Student: How does a small protein hold on to a site that mixes a strand's hydrogen-bonding backbone, greasy side chains and polar helix residues? The target is the dinitrogenase iron-molybdenum cofactor biosynthesis domain-containing protein from Thiomicrorhabdus, and its partner is an 82-residue minibinder.

Target: MKIAISSIDGKTICGDAGSCQGFLIYEISTNQTIHQTYIELSREQILKNLTTPISDIPDHPLTDINAFITQSIEKELQSRLESDDIKVVKTKDHEPLMALNQIELTCH

Starting binder: GPREVEYKVFKTKKDAIAYVKKKYRELADEEGALSEEEYKEIISKIESAKDAKIYVIKQDPGGIVREVIPIKDPSKVLLLLQ

Folding the sequences together gives this model.
């Protein structure tokens, strides 16, 4: 399972999902391990600049994510991500691990 | 900054402490290894945690333990790591 979190600084949850270049990627595996990496999108890959669903762009770094956590996202982008079966979570938290810990609270 | 981090999840104090002790012994001679003081602080934080259901160990990809995060009310995402 892969979770993307918008992050300008690679440490905290920050930035608008549509305009942000940086994302923390959490990959959760069955061996008790969570891998965290930081990626940066090229200008053409920035989400607000896309005119098609991410699923139509196989080389996009965010193509394989299952969930997206951010503090700010426009409705059009949120709808586009949800149409690709990406769960979108808005949070006021700044700590990525704590936001992962609270995902199920926002499902209800 | 952009770098790789690993988190290991344990359901008991015993298993978390055993893991940290193992990594401290295995990696004692590595660059950036924990000092004895840092090791003792991590063990103490695990031992003093009250009502935690899981213990998240933050480490470098090489296995050097950096931090422990006890969590009282873990999410389903964190609990999938069985």
């Amino acid at each position: 399972m892969k979770i993307a979190i918008s992050s300008i600084d690679g440490k905290t949850i920050c930035g608008d999902a549509g305009s942000c270049q940086g994302f923390l990627i959490y990959e959760i595996s069955t061996n008790q391990t969570i891998h965290q990496t930081y990626i940066e999108l090229s200008r053409e890959q920035i989400l607000k600049n896309l005119t098609t669903p991410i699923s139509d762009i196989p080389d996009h770094p965010l193509t394989d994510i299952n969930a997206f956590i951010t503090q700010s996202i426009e409705k059009e982008l949120q709808s586009r991500l949800e149409s690709d079966d990406i769960k979108v979570v808005k949070t006021k938290d700044h700590e990525p691990l704590m936001a992962l810990n609270q995902i199920e609270l926002t499902c209800h | 900054g952009p770098r790789e981090v690993e988190y290991k999840v344990f359901k008991t104090k015993k298993d978390a402490i055993a893991y940290v002790k193992k990594k401290y012994r295995e990696l004692a001679d590595e660059e950036g290894a924990l000092s004895e003081e840092e090791y003792k602080e991590i063990i103490s934080k695990i031992e003093s945690a009250k009502d935690a259901k899981i213990y998240v160990i933050k480490q470098d990809p090489g296995g050097i333990v950096r931090e422990v995060i006890p969590i009282k009310d873990p999410s389903k995402v964190l609990l999938l790591l069985q």

Tutor: The starting binder pairs its first strand with the target's strand, while its third strand and third helix rest against nearby side chains. None of these binders has been made or assayed, so structures and outcomes alike are computed. Each step alters the best binder so far, called the reference.

Student: If Glu4Met and Ile71Thr go in together, is the complex more or less stable?

Tutor: Less stable, by prediction, so the reference stays. Binder Glu4, in a loop, lies against target Thr37, and binder Ile71, in the third strand, against target Met98. The variant cannot be placed reliably, so its contacts are unknown. Threonine may offer methionine too little nonpolar surface, but either substitution could be responsible.

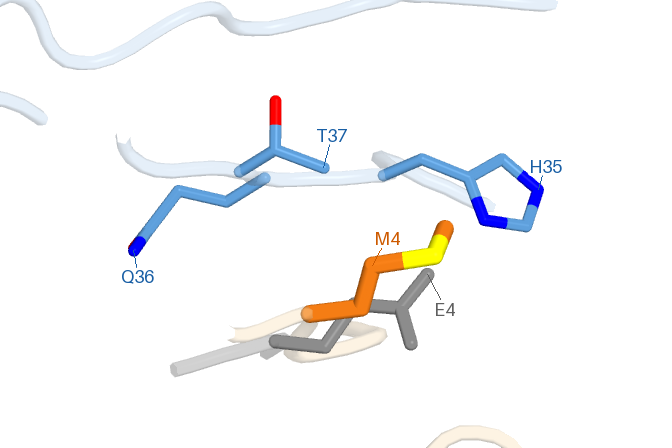
Glu4Met beside target His35, Gln36 and Thr37, with the old side chain gray, the new one orange and target residues blue. Throughout, dashed lines are the polar contacts of just the one model drawn; a bond that most other predictions lack is treated as absent in the text.

Student: Does Ser75Tyr impair binding?

Tutor: No, predicted binding is about the same, and serine stays. In the binder's third helix, Ser75 hydrogen bonds to the backbone of target Leu100. Tyrosine gives up that bond, keeps the backbone hydrogen bond and packing with target Asn101, and reaches target Gln102 and Ile103. The added surface plausibly offsets the lost bond.

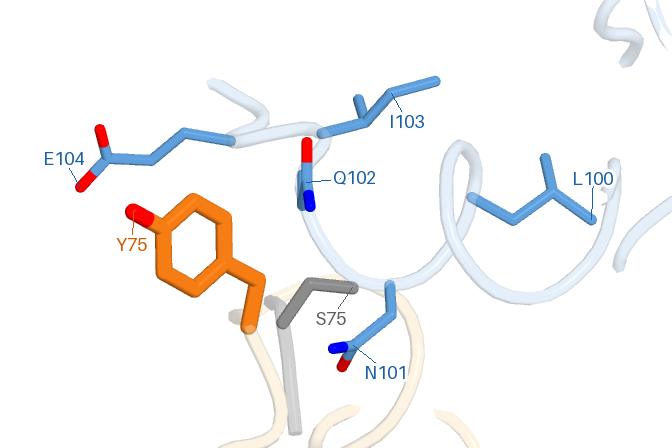
Ser75Tyr beside the target stretch from Leu100 to Glu104.

Student: How does Leu81His alter the interaction?

Tutor: It is predicted to diminish it, so leucine stays. Binder Leu81, also in the third helix, nestles against target Ile28 and Ile34. The histidine variant has no dependable placement, but a polar ring is probably a poor partner for these isoleucines.

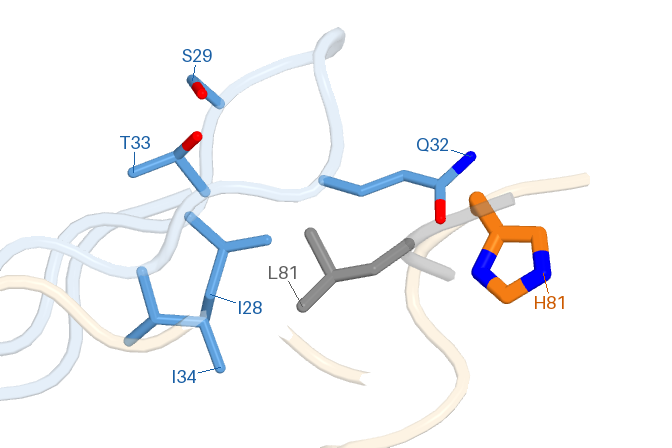
Leu81His with target residues including Ile28, Gln32 and Ile34.

Student: Do Val5Ala and Leu27Asn together improve or worsen binding?

Tutor: They improve predicted binding, and both enter the reference. In the binder's first strand, Ala5 keeps valine's backbone pairing and packing with target Gln36. Binder position 27, in the first helix, has no lasting target contact before or after.

Elsewhere, binder Arg3 gains a backbone hydrogen bond to target Gln36, and binder Tyr7 meets target Tyr26. Target Gln32 loses its bonds to binder Val9 and gains one to binder Gln82. A smaller side chain may let the strand settle differently, but neither substitution can take the credit alone.

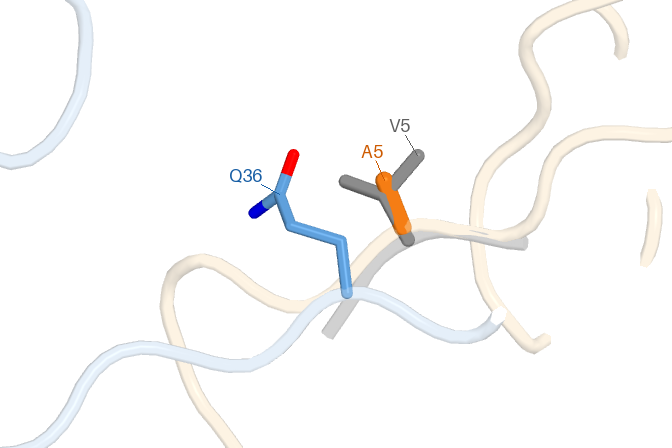
Val5Ala beside target Gln36.

Student: Is Ile71Phe good or bad news for binding?

Tutor: Neutral news, as modelled, so isoleucine stays. Binder Ile71 now touches target Met98 and Asn101, and phenylalanine adds target Leu97. The binder's third helix also gains some packing, but its Gln82 loses the bond to target Gln32. There seems to be room for a larger nonpolar group, without a net reward.

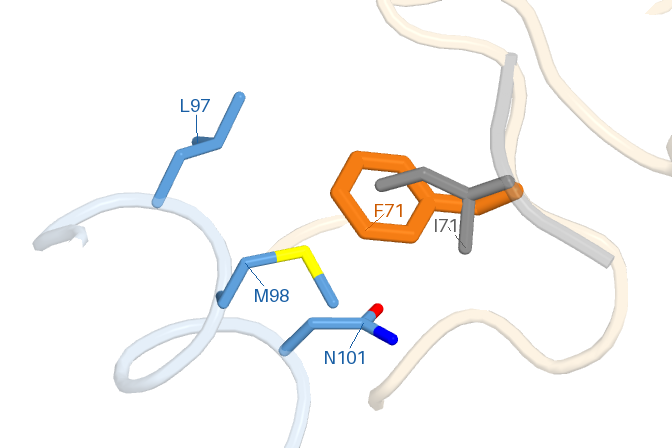
Ile71Phe with target Leu97, Met98 and Asn101.

Student: Does Tyr7Leu give better affinity than the reference has?

Tutor: No, predicted affinity is poorer, and tyrosine stays. In the binder's first strand, Tyr7 lies against target Tyr26, Ile34 and Gln36 and hydrogen bonds to that glutamine. Leucine keeps the backbone pairing with target Ile34 and touches target Tyr26 and Leu97, but loses the glutamine. Binder Glu6 also loses its bond to target His35. This spot appears to suit tyrosine's combination of a broad ring and a polar tip.

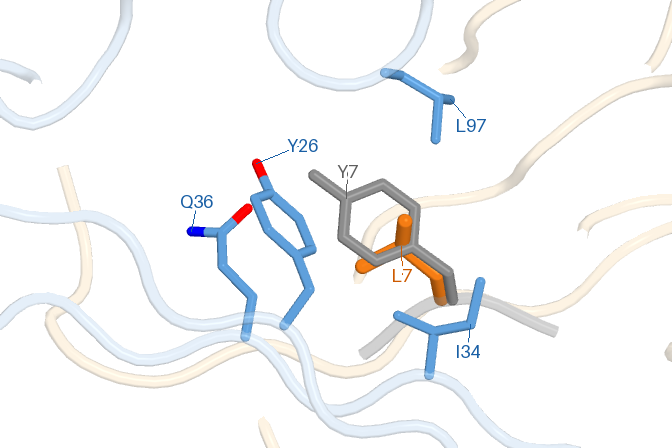
Tyr7Leu with target Tyr26, Ile34, Gln36 and Leu97.

Student: With Tyr7Leu and Val56Thr together, is the complex more or less stable?

Tutor: It is expected to be less stable, so neither is kept. Binder Leu7 holds only target Ile34, again lacking tyrosine's bond to target Gln36. In the binder's second strand, position 56 touches target Leu97 as either valine or the similarly shaped threonine. Tyr7Leu is already unfavorable alone, so threonine's own effect is unclear.

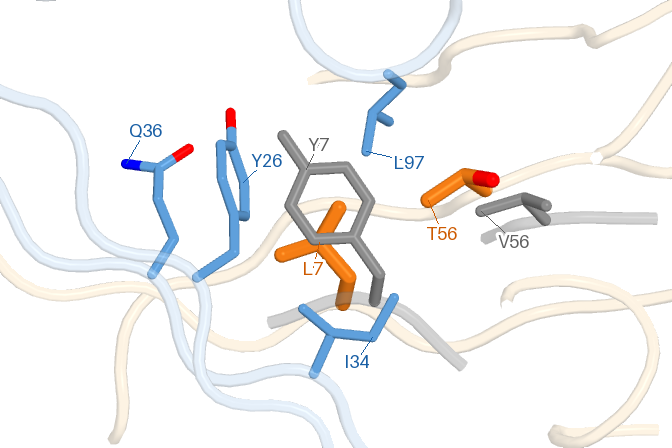
Tyr7Leu and Val56Thr with target Tyr26, Ile34, Gln36 and Leu97.

Student: Does Val9Ala impair binding?

Tutor: Yes, modelled binding is impaired, so valine stays. Binder Val9, in the first strand, only grazes target Gln32, and alanine makes no consistent contact. The binder shifts, and among the rearranged contacts its Tyr7 trades target Tyr26 for target Leu97. Valine favors strand structure more than alanine does, so its role may be to support the strand's shape here.

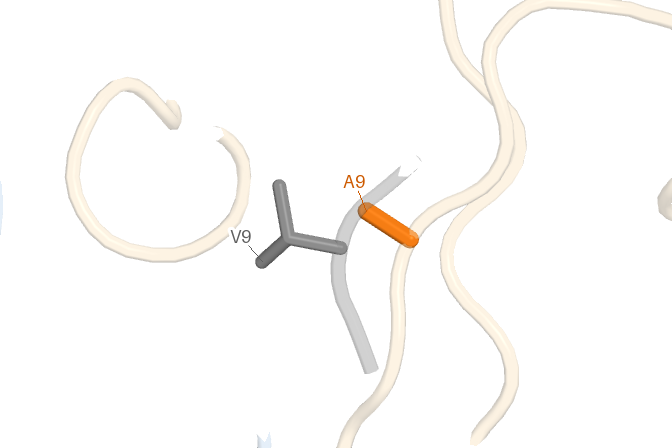
Val9Ala, with no target residue near enough to draw.

Student: How do Ala5Ser and Leu78Pro alter the interaction?

Tutor: The predicted interaction is greatly diminished, and both are dropped. Binder Ala5 pairs with target Gln36, and binder Leu78 leans on target Asn101, but the variant finds no trustworthy arrangement. Proline lacks the backbone NH used in helical hydrogen bonds and may disrupt the third helix, although its effect cannot be separated from serine's.

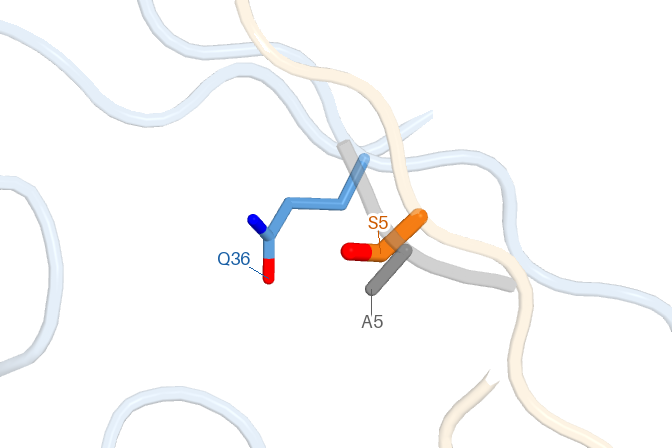
Ala5Ser beside target Gln36.

Student: Can you tell me whether Glu6Lys improves or worsens binding?

Tutor: It worsens predicted binding sharply, so glutamate stays. Binder Glu6, in the first strand, lies across target Thr33 and His35 and hydrogen bonds to the histidine. Lysine reverses the charge, and its charged tip cannot accept a hydrogen bond. That could spoil the pairing, though there is no reliable structure to show it.

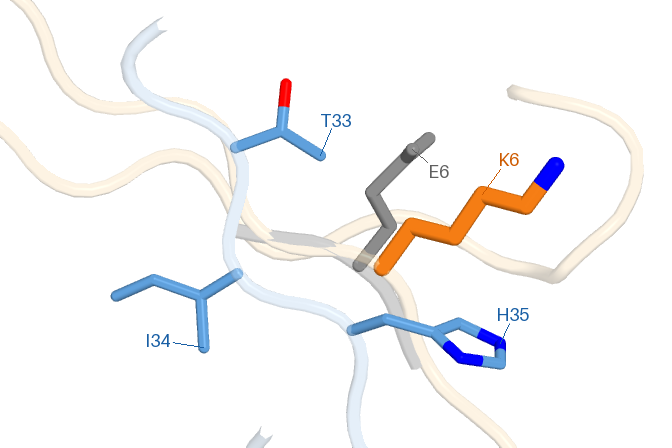
Glu6Lys with target Thr33, Ile34 and His35.

Student: Frankly, is Ser75Phe good or bad news?

Tutor: Bad news: predicted binding suffers, and serine stays. Binder Ser75 bonds to target Leu100 and Asn101, whereas phenylalanine merely brushes the asparagine. Binder Val77 also loses target Met1. Bulk alone is an unlikely cause, since tyrosine is tolerated in the starting binder. Perhaps a hydroxyl helps in these polar surroundings.

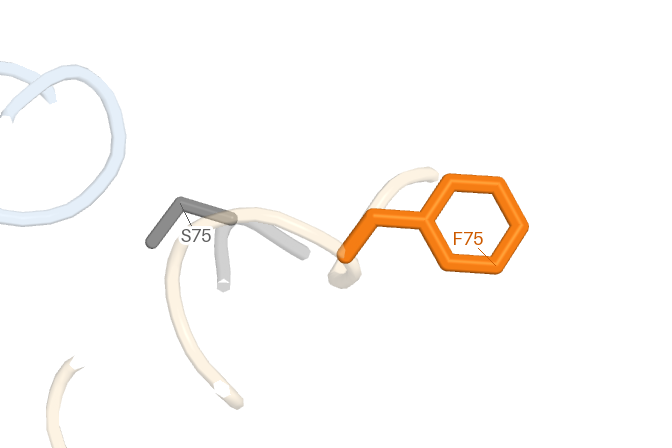
Ser75Phe, with the old binder laid onto the new pose and no target residue near enough to draw.

Student: Does Leu81Arg give better affinity than the reference has?

Tutor: No, far poorer predicted affinity, so leucine stays. Binder Leu81 sits against target Ile28, Gln32 and Ile34, while the arginine variant cannot be positioned with confidence. Burying a charge among isoleucines is costly. Together with the histidine result, this suggests that the patch needs a nonpolar partner.

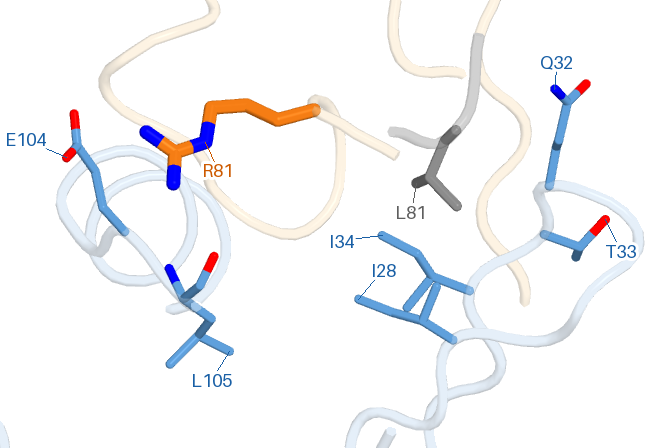
Leu81Arg laid onto the earlier design's pose, with target residues including Ile28, Gln32 and Ile34.

Student: If Val77Leu goes in, is the complex more or less stable?

Tutor: More stable in the prediction, and this becomes the reference. In the binder's third helix, Val77 touches target Met1 and Leu105. Leucine instead lies against target Asn101 and makes a backbone hydrogen bond to it. Binder Lys76 gains target Asn101 and Gln102, and binder Leu80 gains target Ile28, while binder Ser75 and Leu78 give up contacts with that asparagine. The longer side chain seems to reseat the helix.

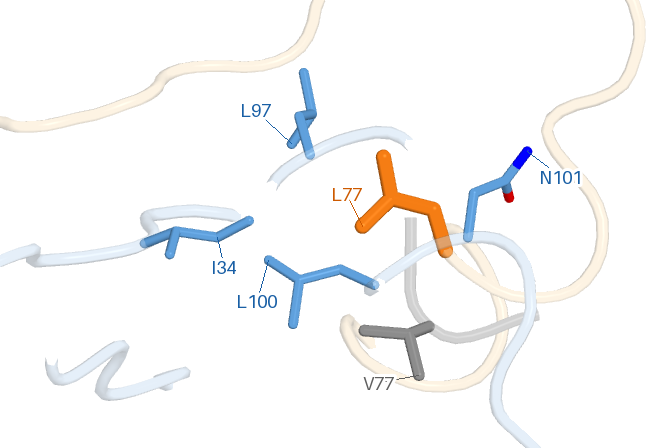
Val77Leu, with the old binder laid onto the new pose, beside target Ile34, Leu97, Leu100 and Asn101.

Student: Does Ile69Asn impair binding?

Tutor: No, computed binding is left about intact, and the reference stands. In the binder's third strand, either residue touches target Leu97, though binder Lys8 loses its hydrogen bond to target Thr33. This contact apparently does not demand a greasy side chain.

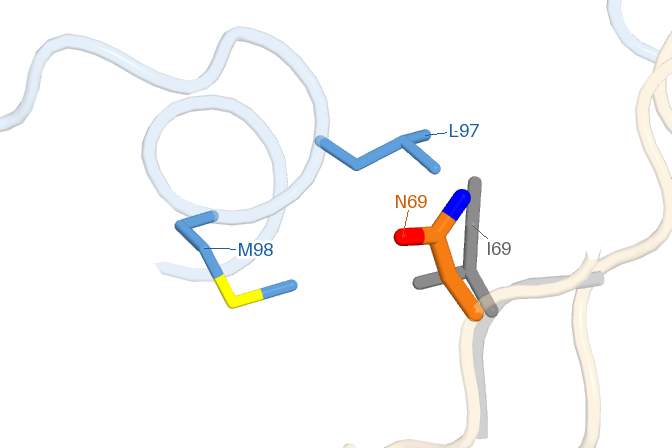
Ile69Asn with target Leu97 and Met98.

Student: How does Pro74Val alter the interaction?

Tutor: It leaves the predicted interaction about as strong, so it is not adopted. Binder Pro74, in the loop before the third helix, skims target Asn101, and valine also skims target Gln102. Changes elsewhere may cancel: for example, binder Val9 gains a backbone bond to target Gln32, while binder Leu81 loses target Ile34.

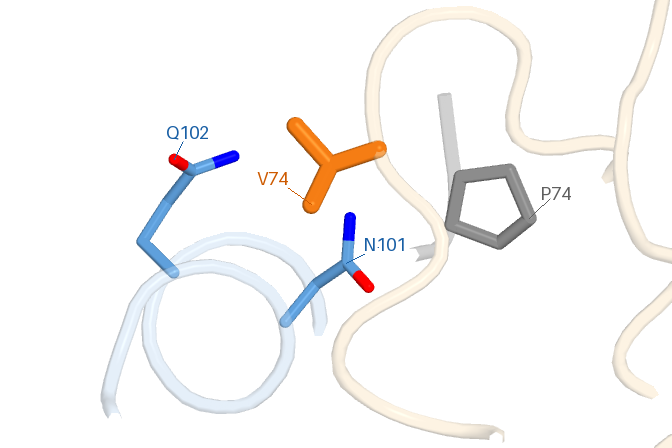
Pro74Val with target Asn101 and Gln102.

Student: Does Pro74Ala improve or worsen binding?

Tutor: It improves predicted binding and joins the reference. Alanine, like proline, hardly reaches target Asn101, but binder Lys8 now rests on target Thr33 and binder Leu77 on target Leu100. Removing proline seems insufficient, given the valine result. A small, unbranched residue may let the adjoining helix settle better.

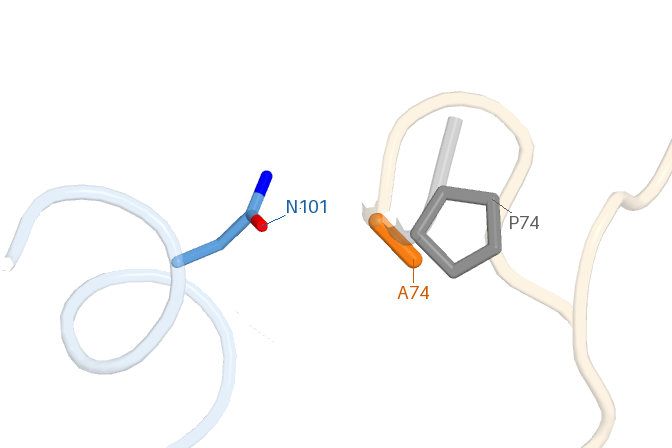
Pro74Ala beside target Asn101.

Student: Which design is best overall?

Tutor: The one carrying Val5Ala, Leu27Asn, Pro74Ala and Val77Leu. It is predicted to bind far better than the starting design, and its interface is modelled with confidence.

Final binder: GPREAEYKVFKTKKDAIAYVKKKYRENADEEGALSEEEYKEIISKIESAKDAKIYVIKQDPGGIVREVIPIKDASKLLLLLQ

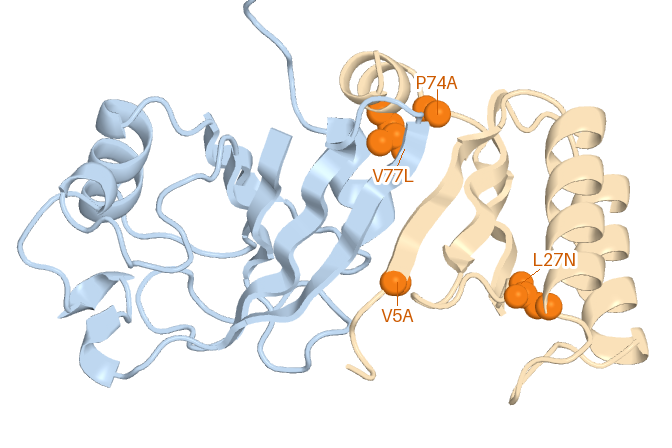
The final complex, with the target pale blue, the binder pale orange and side chains that differ from the start as orange spheres.

Student: What does this target want from a binder?

Tutor: The predictions favor a paired strand and a closely seated helix. Binder Ala5, Tyr7 and Val9 pair their backbones with target Gln36, Ile34 and Gln32. Along that binder strand, they favor glutamate at 6 to bond with target His35, tyrosine at 7 for packing and a bond to target Gln36, and valine over alanine at 9.

In the binder's helix, they favor leucine at 77 against target Leu100 and Asn101, and leucine at 81 against target Ile28 and Ile34, with a small alanine at 74 leading in. Binder Leu80 adds nonpolar packing and binder Lys76 forms a salt bridge with target Glu104, though no step probes either. Binder positions 69 and 71, over target Leu97 and Met98, tolerate asparagine and phenylalanine respectively.

The substitutions to avoid, by these predictions, are lysine at 6, leucine at 7, alanine at 9, phenylalanine at 75, polar or charged side chains at 81 and, less certainly, proline within the helix.